The surface patch targeted here poses a mixed chemical problem. Greasy side chains lie beside tyrosine rings, and a cluster of positive charge sits close by, so a binder has to bury hydrophobic surface while placing its acids where they can pair with arginines. The target is the Tse2 ADP-ribosyltransferase toxin domain-containing protein from *Aspergillus ochraceoroseus*, and the binder is a minibinder of 76 residues. Every structure and every verdict below was computed; no binding was measured.

Target sequence: MANQFRDKTWRYRNVFVYFPKELFRIDDGPRIQVKVKSRYRRSGRGIEILSDRYGYVRPKALNPLTYQFPNGLSVHPNTARQQTFIKNYSGEALHIYSIPAGTMLPEKLLLVHDAEDHYSIQPRRHMRLREFHDTLIELFRRSSKCFTQDEWLAAYPEPTDQDDLKSY

Starting binder sequence: MSELLDYLFDLEDYYQDKALYLLQNYGFTEESREAIQFYADAADDIFKMILALLGGDKEEFKENFEDFKELVKEHQ

Backbone model:
Amino acid sequence: MANQFRDKTWRYRNVFVYFPKELFRIDDGPRIQVKVKSRYRRSGRGIEILSDRYGYVRPKALNPLTYQFPNGLSVHPNTARQQTFIKNYSGEALHIYSIPAGTMLPEKLLLVHDAEDHYSIQPRRHMRLREFHDTLIELFRRSSKCFTQDEWLAAYPEPTDQDDLKSY
Amino acid sequence: MSELLDYLFDLEDYYQDKALYLLQNYGFTEESREAIQFYADAADDIFKMILALLGGDKEEFKENFEDFKELVKEHQ
Repeated sequence: MANQFRDKTWRYRNVFVYFPKELFRIDDGPRIQVKVKSRYRRSGRGIEILSDRYGYVRPKALNPLTYQFPNGLSVHPNTARQQTFIKNYSGEALHIYSIPAGTMLPEKLLLVHDAEDHYSIQPRRHMRLREFHDTLIELFRRSSKCFTQDEWLAAYPEPTDQDDLKSY
Repeated sequence: MSELLDYLFDLEDYYQDKALYLLQNYGFTEESREAIQFYADAADDIFKMILALLGGDKEEFKENFEDFKELVKEHQ
């Protein structure tokens, strides 16, 4: 997981209030967890969102010229890169959450395309980090299907998306 | 503070929603970028006022309030 985004050019590409394609969250634990950096949590590779000193998060993609990342939960399309990552994963608790194309985001969330094979589910509102996290949990509870590693590979035997092949 | 803070959060939401509406309906083009930047900048000024209020910094609040007023006046 740590190196799959190493060579990406992180910049605003588009923003959505719905899922334009099927996207997947890969987690190596039993529940969805956004990786937060704050003054009390300074370690961990792949930091996904920064909270401020008062515990708030906010939208950072509404002016494309000043897009700021990281600012949300990472999700990915089913590319060859995702296939390789999941096939080679050697841990015990891999969970893959699928959200179908066309799924509407709740009013507190937006989806940002900010690298070729990377999307970010971000706050649409200036809100408490806990509120953002709870909104993410509810989205996945209502709208996702959860797979183990073996179940996912059986359900998705081939890549269905080519975003990982595009040049920057 | 509570009532003012709630009002500022709501006003920030209003400007953020205007920027998002333009992005969704028109994209980020030469024609739309100035309006999108206005709404995003207005929301940023309000964000800075919220931070100043949370930190008790009256001078920072006043400065950002004047910036916000000037921005809105220039847009009209």

In the starting model, two binder helices covered the site. Helix 1 set L20 and L23 against the target's V15 and L62, with L23 also reaching P64, while D17 formed salt bridges with R124 and R125. F9 lay on Y56 and H126, and Q24 hydrogen-bonded to the backbone of V15. In the loop after helix 1, F28 covered P64 and L65. Helix 2 contributed a salt bridge from D44 to R58, and L51 and L54 both rested on Y54.

## T29I, in the loop between the helices

The T29I mutation was predicted to be affinity-reducing. T29 had no lasting contact with the target, and neither did I29, so the contacts do not explain the loss. One possibility is that a greasy side chain gained nothing by replacing a polar one where there was no target surface to cover. The starting design remained the best so far.

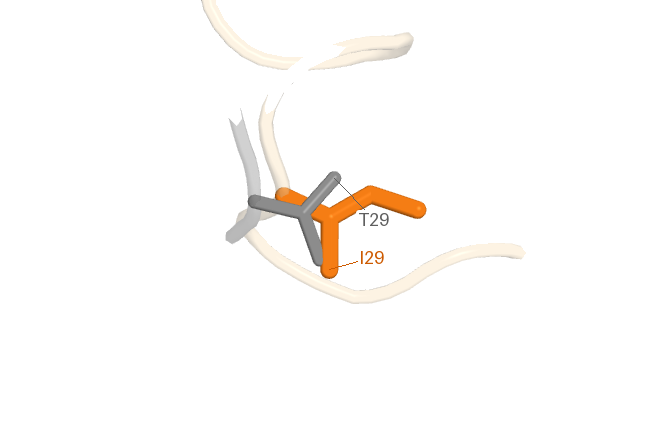
Close-up of T29I, with the old side chain in gray and the new one in orange; no target residue is close enough to be drawn. Only one of the repeated predictions is pictured each time, with dashes for its possible hydrogen bonds; some don't hold up in repeat predictions, and the text doesn't count them.

## F9Y, on helix 1

Adding F9Y to the binder should make binding much weaker, according to the prediction. F9 had packed against the target's Y56 and H126, whereas Y9 held no steady contact. At the far end of the interface, L54 lost its packing on Y54, and G55 lost the hydrogen bond its backbone had made to the same residue. The mutation adds only a hydroxyl, so the likeliest inference is that this spot tolerates extra polarity poorly. The starting design was kept.

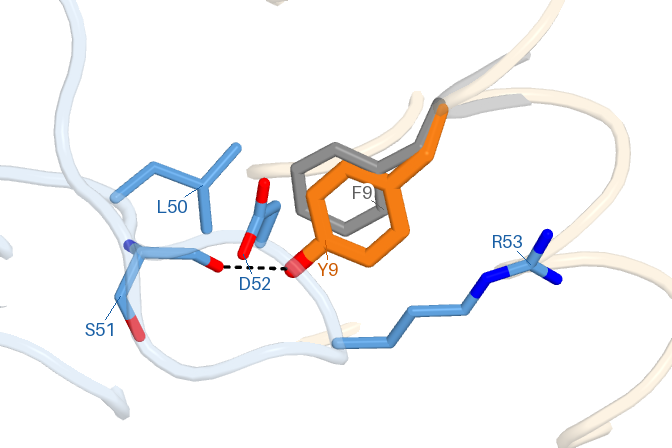
Close-up of F9Y, with the old binder laid onto the new pose and target residues L50, S51, D52 and R53 drawn.

## R33E, on helix 2

The R33E variant was predicted to bind the target worse. R33 had made only glancing contact with the target's L65. E33 reversed the charge and formed a salt bridge with K8, yet the prediction still fell. The contacts at this position do not account for that; they show only that a new salt bridge was no guarantee of a better complex. The starting design stayed in place.

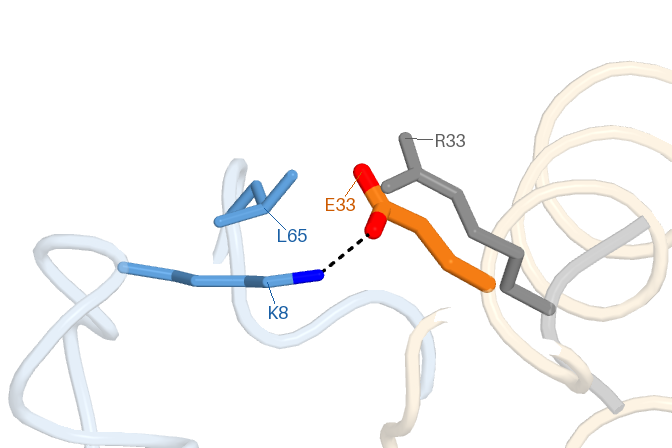
Close-up of R33E, with target residues K8 and L65 drawn.

## L20E, on helix 1

Following L20E, the modelled binder–target complex showed severely impaired binding. L20 had packed on V15, L62 and the side chain of R124. E20 touched T66 instead, with a hydrogen bond, and the whole binder settled into a different pose. A charged side chain is costly to bury against residues such as V15 and L62, which probably explains why the original arrangement was lost. The starting design was still the best so far.

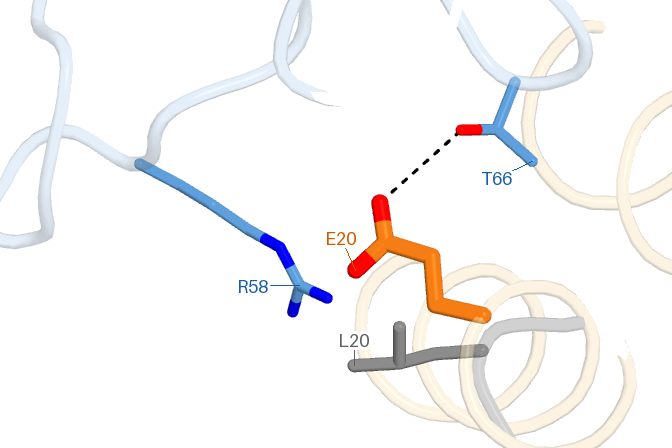
Close-up of L20E, with the old binder laid onto the new pose and target residues R58 and T66 drawn.

## F9W, on helix 1

F9W was predicted to destabilize the complex with the target, and by a large margin. W9 kept the contact with Y56 but lost the one with H126. Around it, F47 and L51 moved onto Y56, while F47 left R58, Q16 left P59 and L20 left V15. Tryptophan is bulkier than phenylalanine, and the shifts among its neighbors suggest that the extra size did not fit. The starting design was retained.

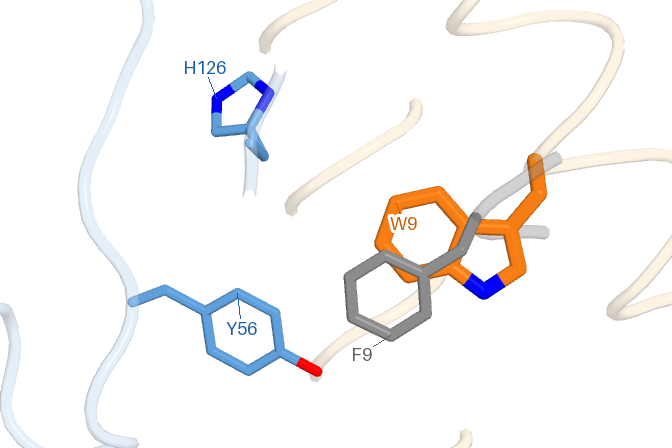
Close-up of F9W, with target residues Y56 and H126 drawn.

## Q16N, on helix 1

The Q16N mutation was predicted to be affinity-enhancing. Q16 had packed on P59 and L62; N16, with the same amide on a shorter side chain, kept L62 and gave up P59. Losing a contact does not explain a gain, so the cause remains open. Perhaps the shorter polar side chain simply sat more comfortably at this spot. Q16N was carried forward as the best design so far.

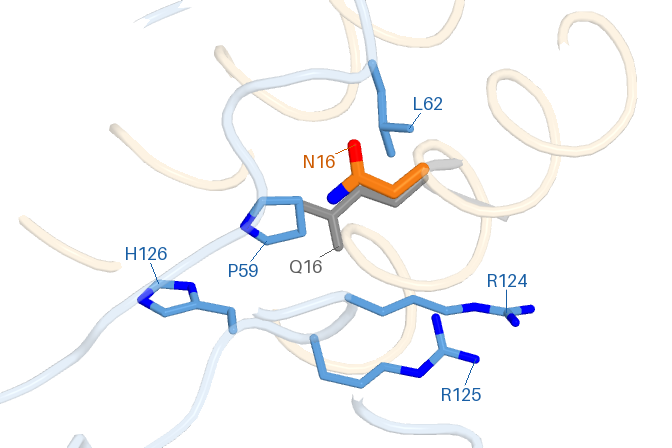
Close-up of Q16N, with target residues P59, L62, R124, R125 and H126 drawn.

## F28D, in the loop

Adding F28D to the Q16N design should make binding weaker, by the same kind of prediction. F28 had covered P64 and L65, while D28 came only marginally near W10. L23 and R33 picked up contacts with W10, and Q37 gained a hydrogen bond to N63, but L23 let go of P64. A small, charged side chain is a poor substitute for an aromatic ring over proline and leucine, which is the probable reason. The Q16N design was kept.

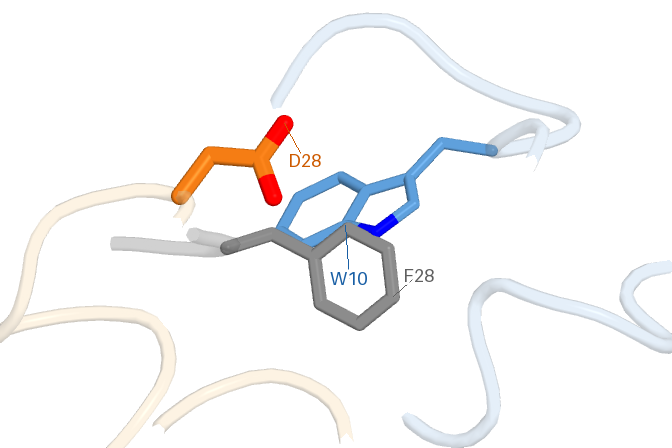
Close-up of F28D, with the old binder laid onto the new pose and target residue W10 drawn.

## L51Q, on helix 2

The L51Q variant was predicted to bind the target better than the Q16N design. Both L51 and Q51 packed on Y54, so the list of contacts alone does not explain the improvement. A tyrosine offers a polar hydroxyl as well as a ring, and glutamine may suit that mixed surface better than leucine. L51Q joined Q16N in the best design so far.

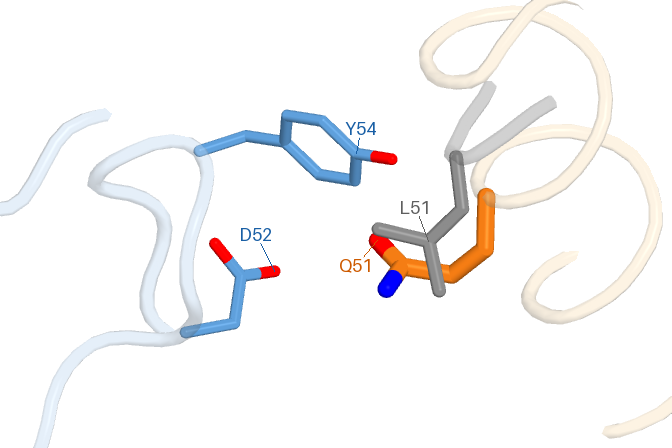
Close-up of L51Q, with target residues D52 and Y54 drawn.

## D13E, on helix 1

Following D13E, the modelled complex showed essentially unchanged binding. D13 had packed on R125. The longer E13 kept that packing and added a salt bridge with R125, but it also came close to E107, another negative charge. The attraction and the repulsion may roughly have cancelled. The design with Q16N and L51Q was not replaced.

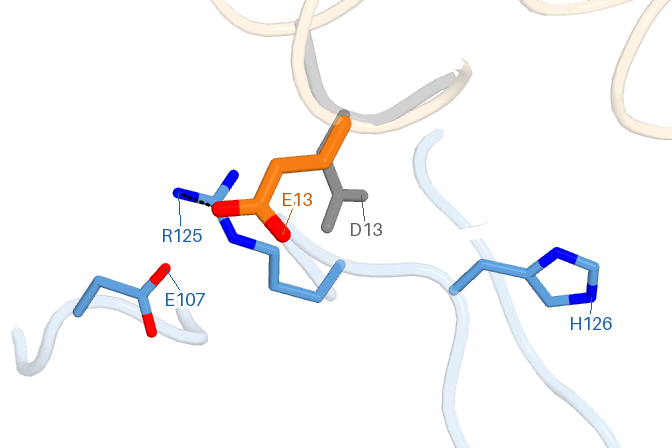
Close-up of D13E, with target residues E107, R125 and H126 drawn.

## E30T, in the loop

E30T was predicted to leave the complex with the target about as stable as before. E30 only grazed F5 and D7, and T30 did the same. With so little contact on either side of the change, removing the charge probably had little to act on. The best design so far stayed the same.

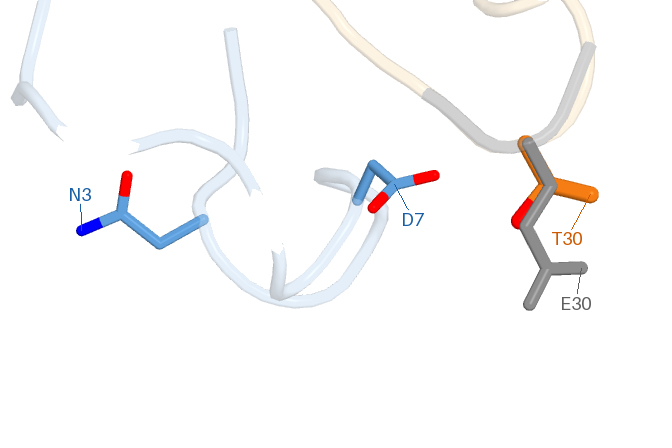
Close-up of E30T, with target residues N3 and D7 drawn.

## F28Y, in the loop

The F28Y mutation was predicted to be affinity-neutral. By this stage F28 packed on D7, W10, P64 and L65, and its backbone hydrogen-bonded to the backbone of D7. Y28 kept P64 and L65 and gained F5, but lost the rest. Elsewhere, the salt bridge from E12 to R58 disappeared, as did the packing of R33 on L65 and of I36 on P64. Keeping an aromatic ring over P64 and L65 may have been enough to offset these losses. F28 was retained.

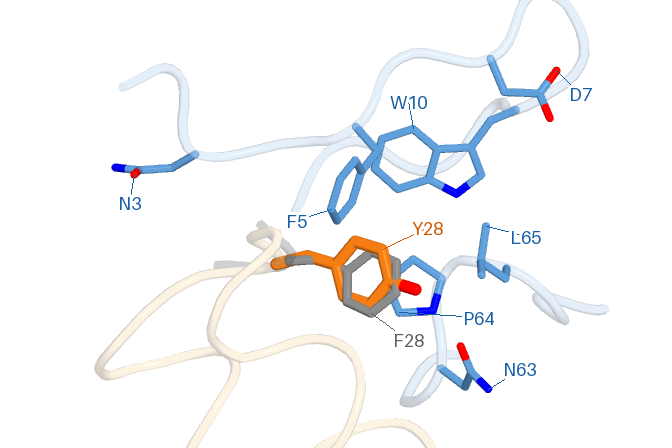
Close-up of F28Y, with target residues N3, F5, D7, W10, N63, P64 and L65 drawn.

## L23T, on helix 1

Adding L23T to the binder should make binding weaker, the prediction indicated. L23 had packed on V15, L62 and P64, and T23 held none of them. L20 also came away from V15, and F28 and R33 from L65, while F28 gained Y12. Threonine is smaller and more polar than leucine, so it probably left this greasy surface poorly covered. The best design so far kept L23.

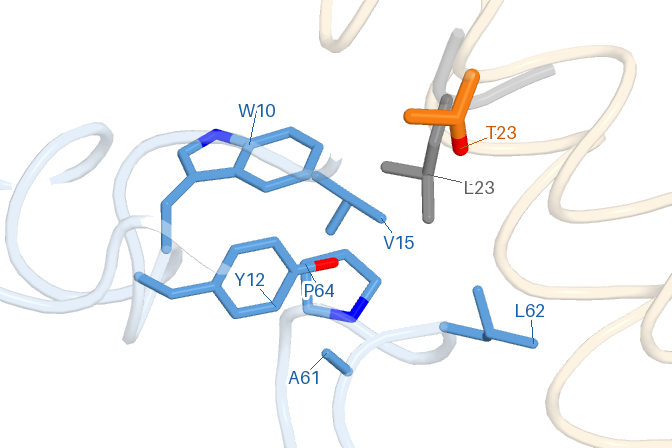
Close-up of L23T, with target residues W10, Y12, V15, A61, L62 and P64 drawn.

## L54I, on helix 2

The L54I variant was predicted to bind the target about as well as the best design so far. L54 packed on Y54 and Y56, and I54 did too. Nearby, Q51 exchanged its packing on Y54 for a hydrogen bond to D52, while the salt bridge from E12 to R58 and the backbone hydrogen bond from G55 to Y54 were lost. Isoleucine matches leucine in size and greasiness, which probably preserved the result. L54 stayed.

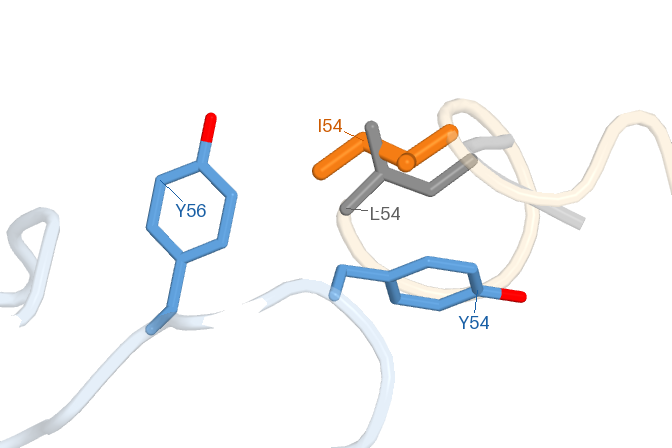
Close-up of L54I, with target residues Y54 and Y56 drawn.

## E30S, in the loop

Following E30S, the complex showed no real change in predicted binding. S30 lightly touched F5 and no longer reached D7, which E30 had only grazed. As with E30T, the position seems too marginal for its side chain to matter much. The best design so far was unchanged.

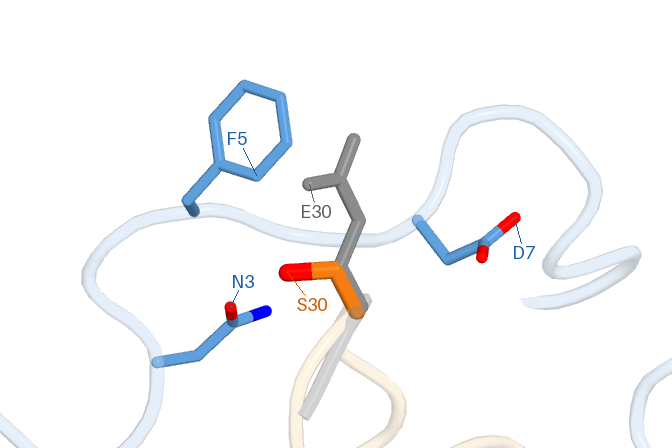
Close-up of E30S, with target residues N3, F5 and D7 drawn.

## L54A, on helix 2

L54A was predicted to destabilize the complex with the target. A54 still touched Y54 but no longer reached Y56. Q51 again swapped its packing on Y54 for a hydrogen bond to D52, and the salt bridge between E12 and R58 was again absent. Those two changes also accompanied L54I, which was neutral, so the lost bulk at position 54 is the likelier cause. L54 was kept.

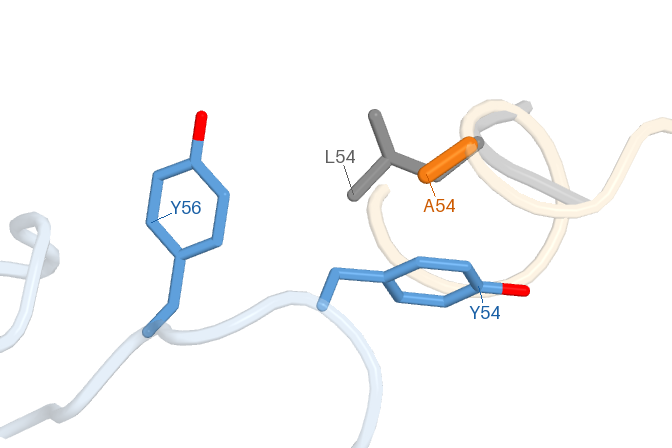
Close-up of L54A, with target residues Y54 and Y56 drawn.

## Q24R, on helix 1

The Q24R mutation was predicted to be affinity-neutral. The side chain of Q24 had hydrogen-bonded to the backbone of V15; R24 gave that up and packed on V17 instead. I36 also lost its packing on P64, and D44 its hydrogen bond to N63. The new packing by the longer arginine may have made up for what was lost. Q24 remained in the design.

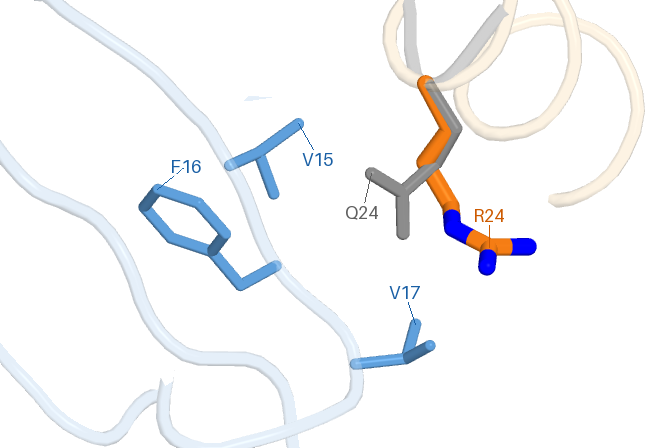
Close-up of Q24R, with target residues V15, F16 and V17 drawn.

## The design that came out on top

The run ended with the binder carrying Q16N and L51Q as its best design, predicted to bind far better than the starting one.

Final binder sequence: MSELLDYLFDLEDYYNDKALYLLQNYGFTEESREAIQFYADAADDIFKMIQALLGGDKEEFKENFEDFKELVKEHQ

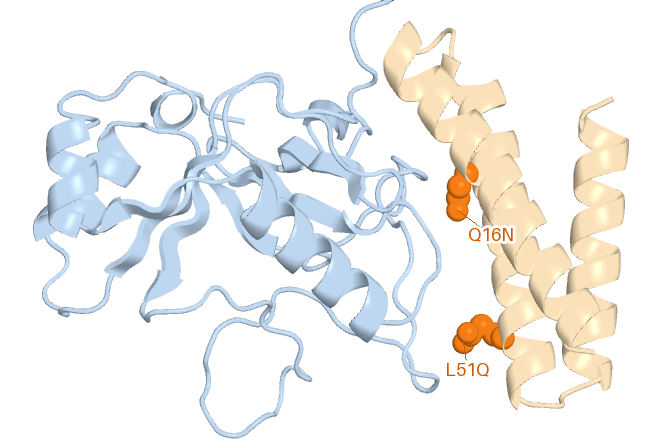
The whole final complex, with the target in pale blue, the binder in pale orange, and the side chains that differ from the start as orange spheres.

## What this target wants from a binder

The predictions favor a greasy core on helix 1. L20 and L23 cover V15, L62 and P64, and neither a charge at position 20 nor a small, more polar residue at 23 was tolerated. Position 9, against Y56 and H126, favors phenylalanine itself: both the added hydroxyl of tyrosine and the greater bulk of tryptophan were predicted to be very costly.

Position 28 calls for an aromatic ring over P64 and L65, with phenylalanine and tyrosine about equal and aspartate worse. Position 54 needs a branched, greasy side chain of leucine's size against Y54 and Y56; isoleucine served as well, but alanine was too small.

Around this core, charge should complement the target. In the final model D17 pairs with R124 and R125, and E12 and D44 pair with R58, although none of these three was mutated. Either acid worked at position 13, near R125. R33 forms a salt bridge with D7 in the final model, which fits the poor result for glutamate there.

Amides were favored at two positions, asparagine at 16 and glutamine at 51, for reasons the contacts leave unsettled. Position 24 accepted glutamine or arginine, and position 30 was indifferent to the changes tried. What the predictions advise against is burying charge in the greasy core, trimming the side chains that fill it, crowding F9, and placing isoleucine at position 29.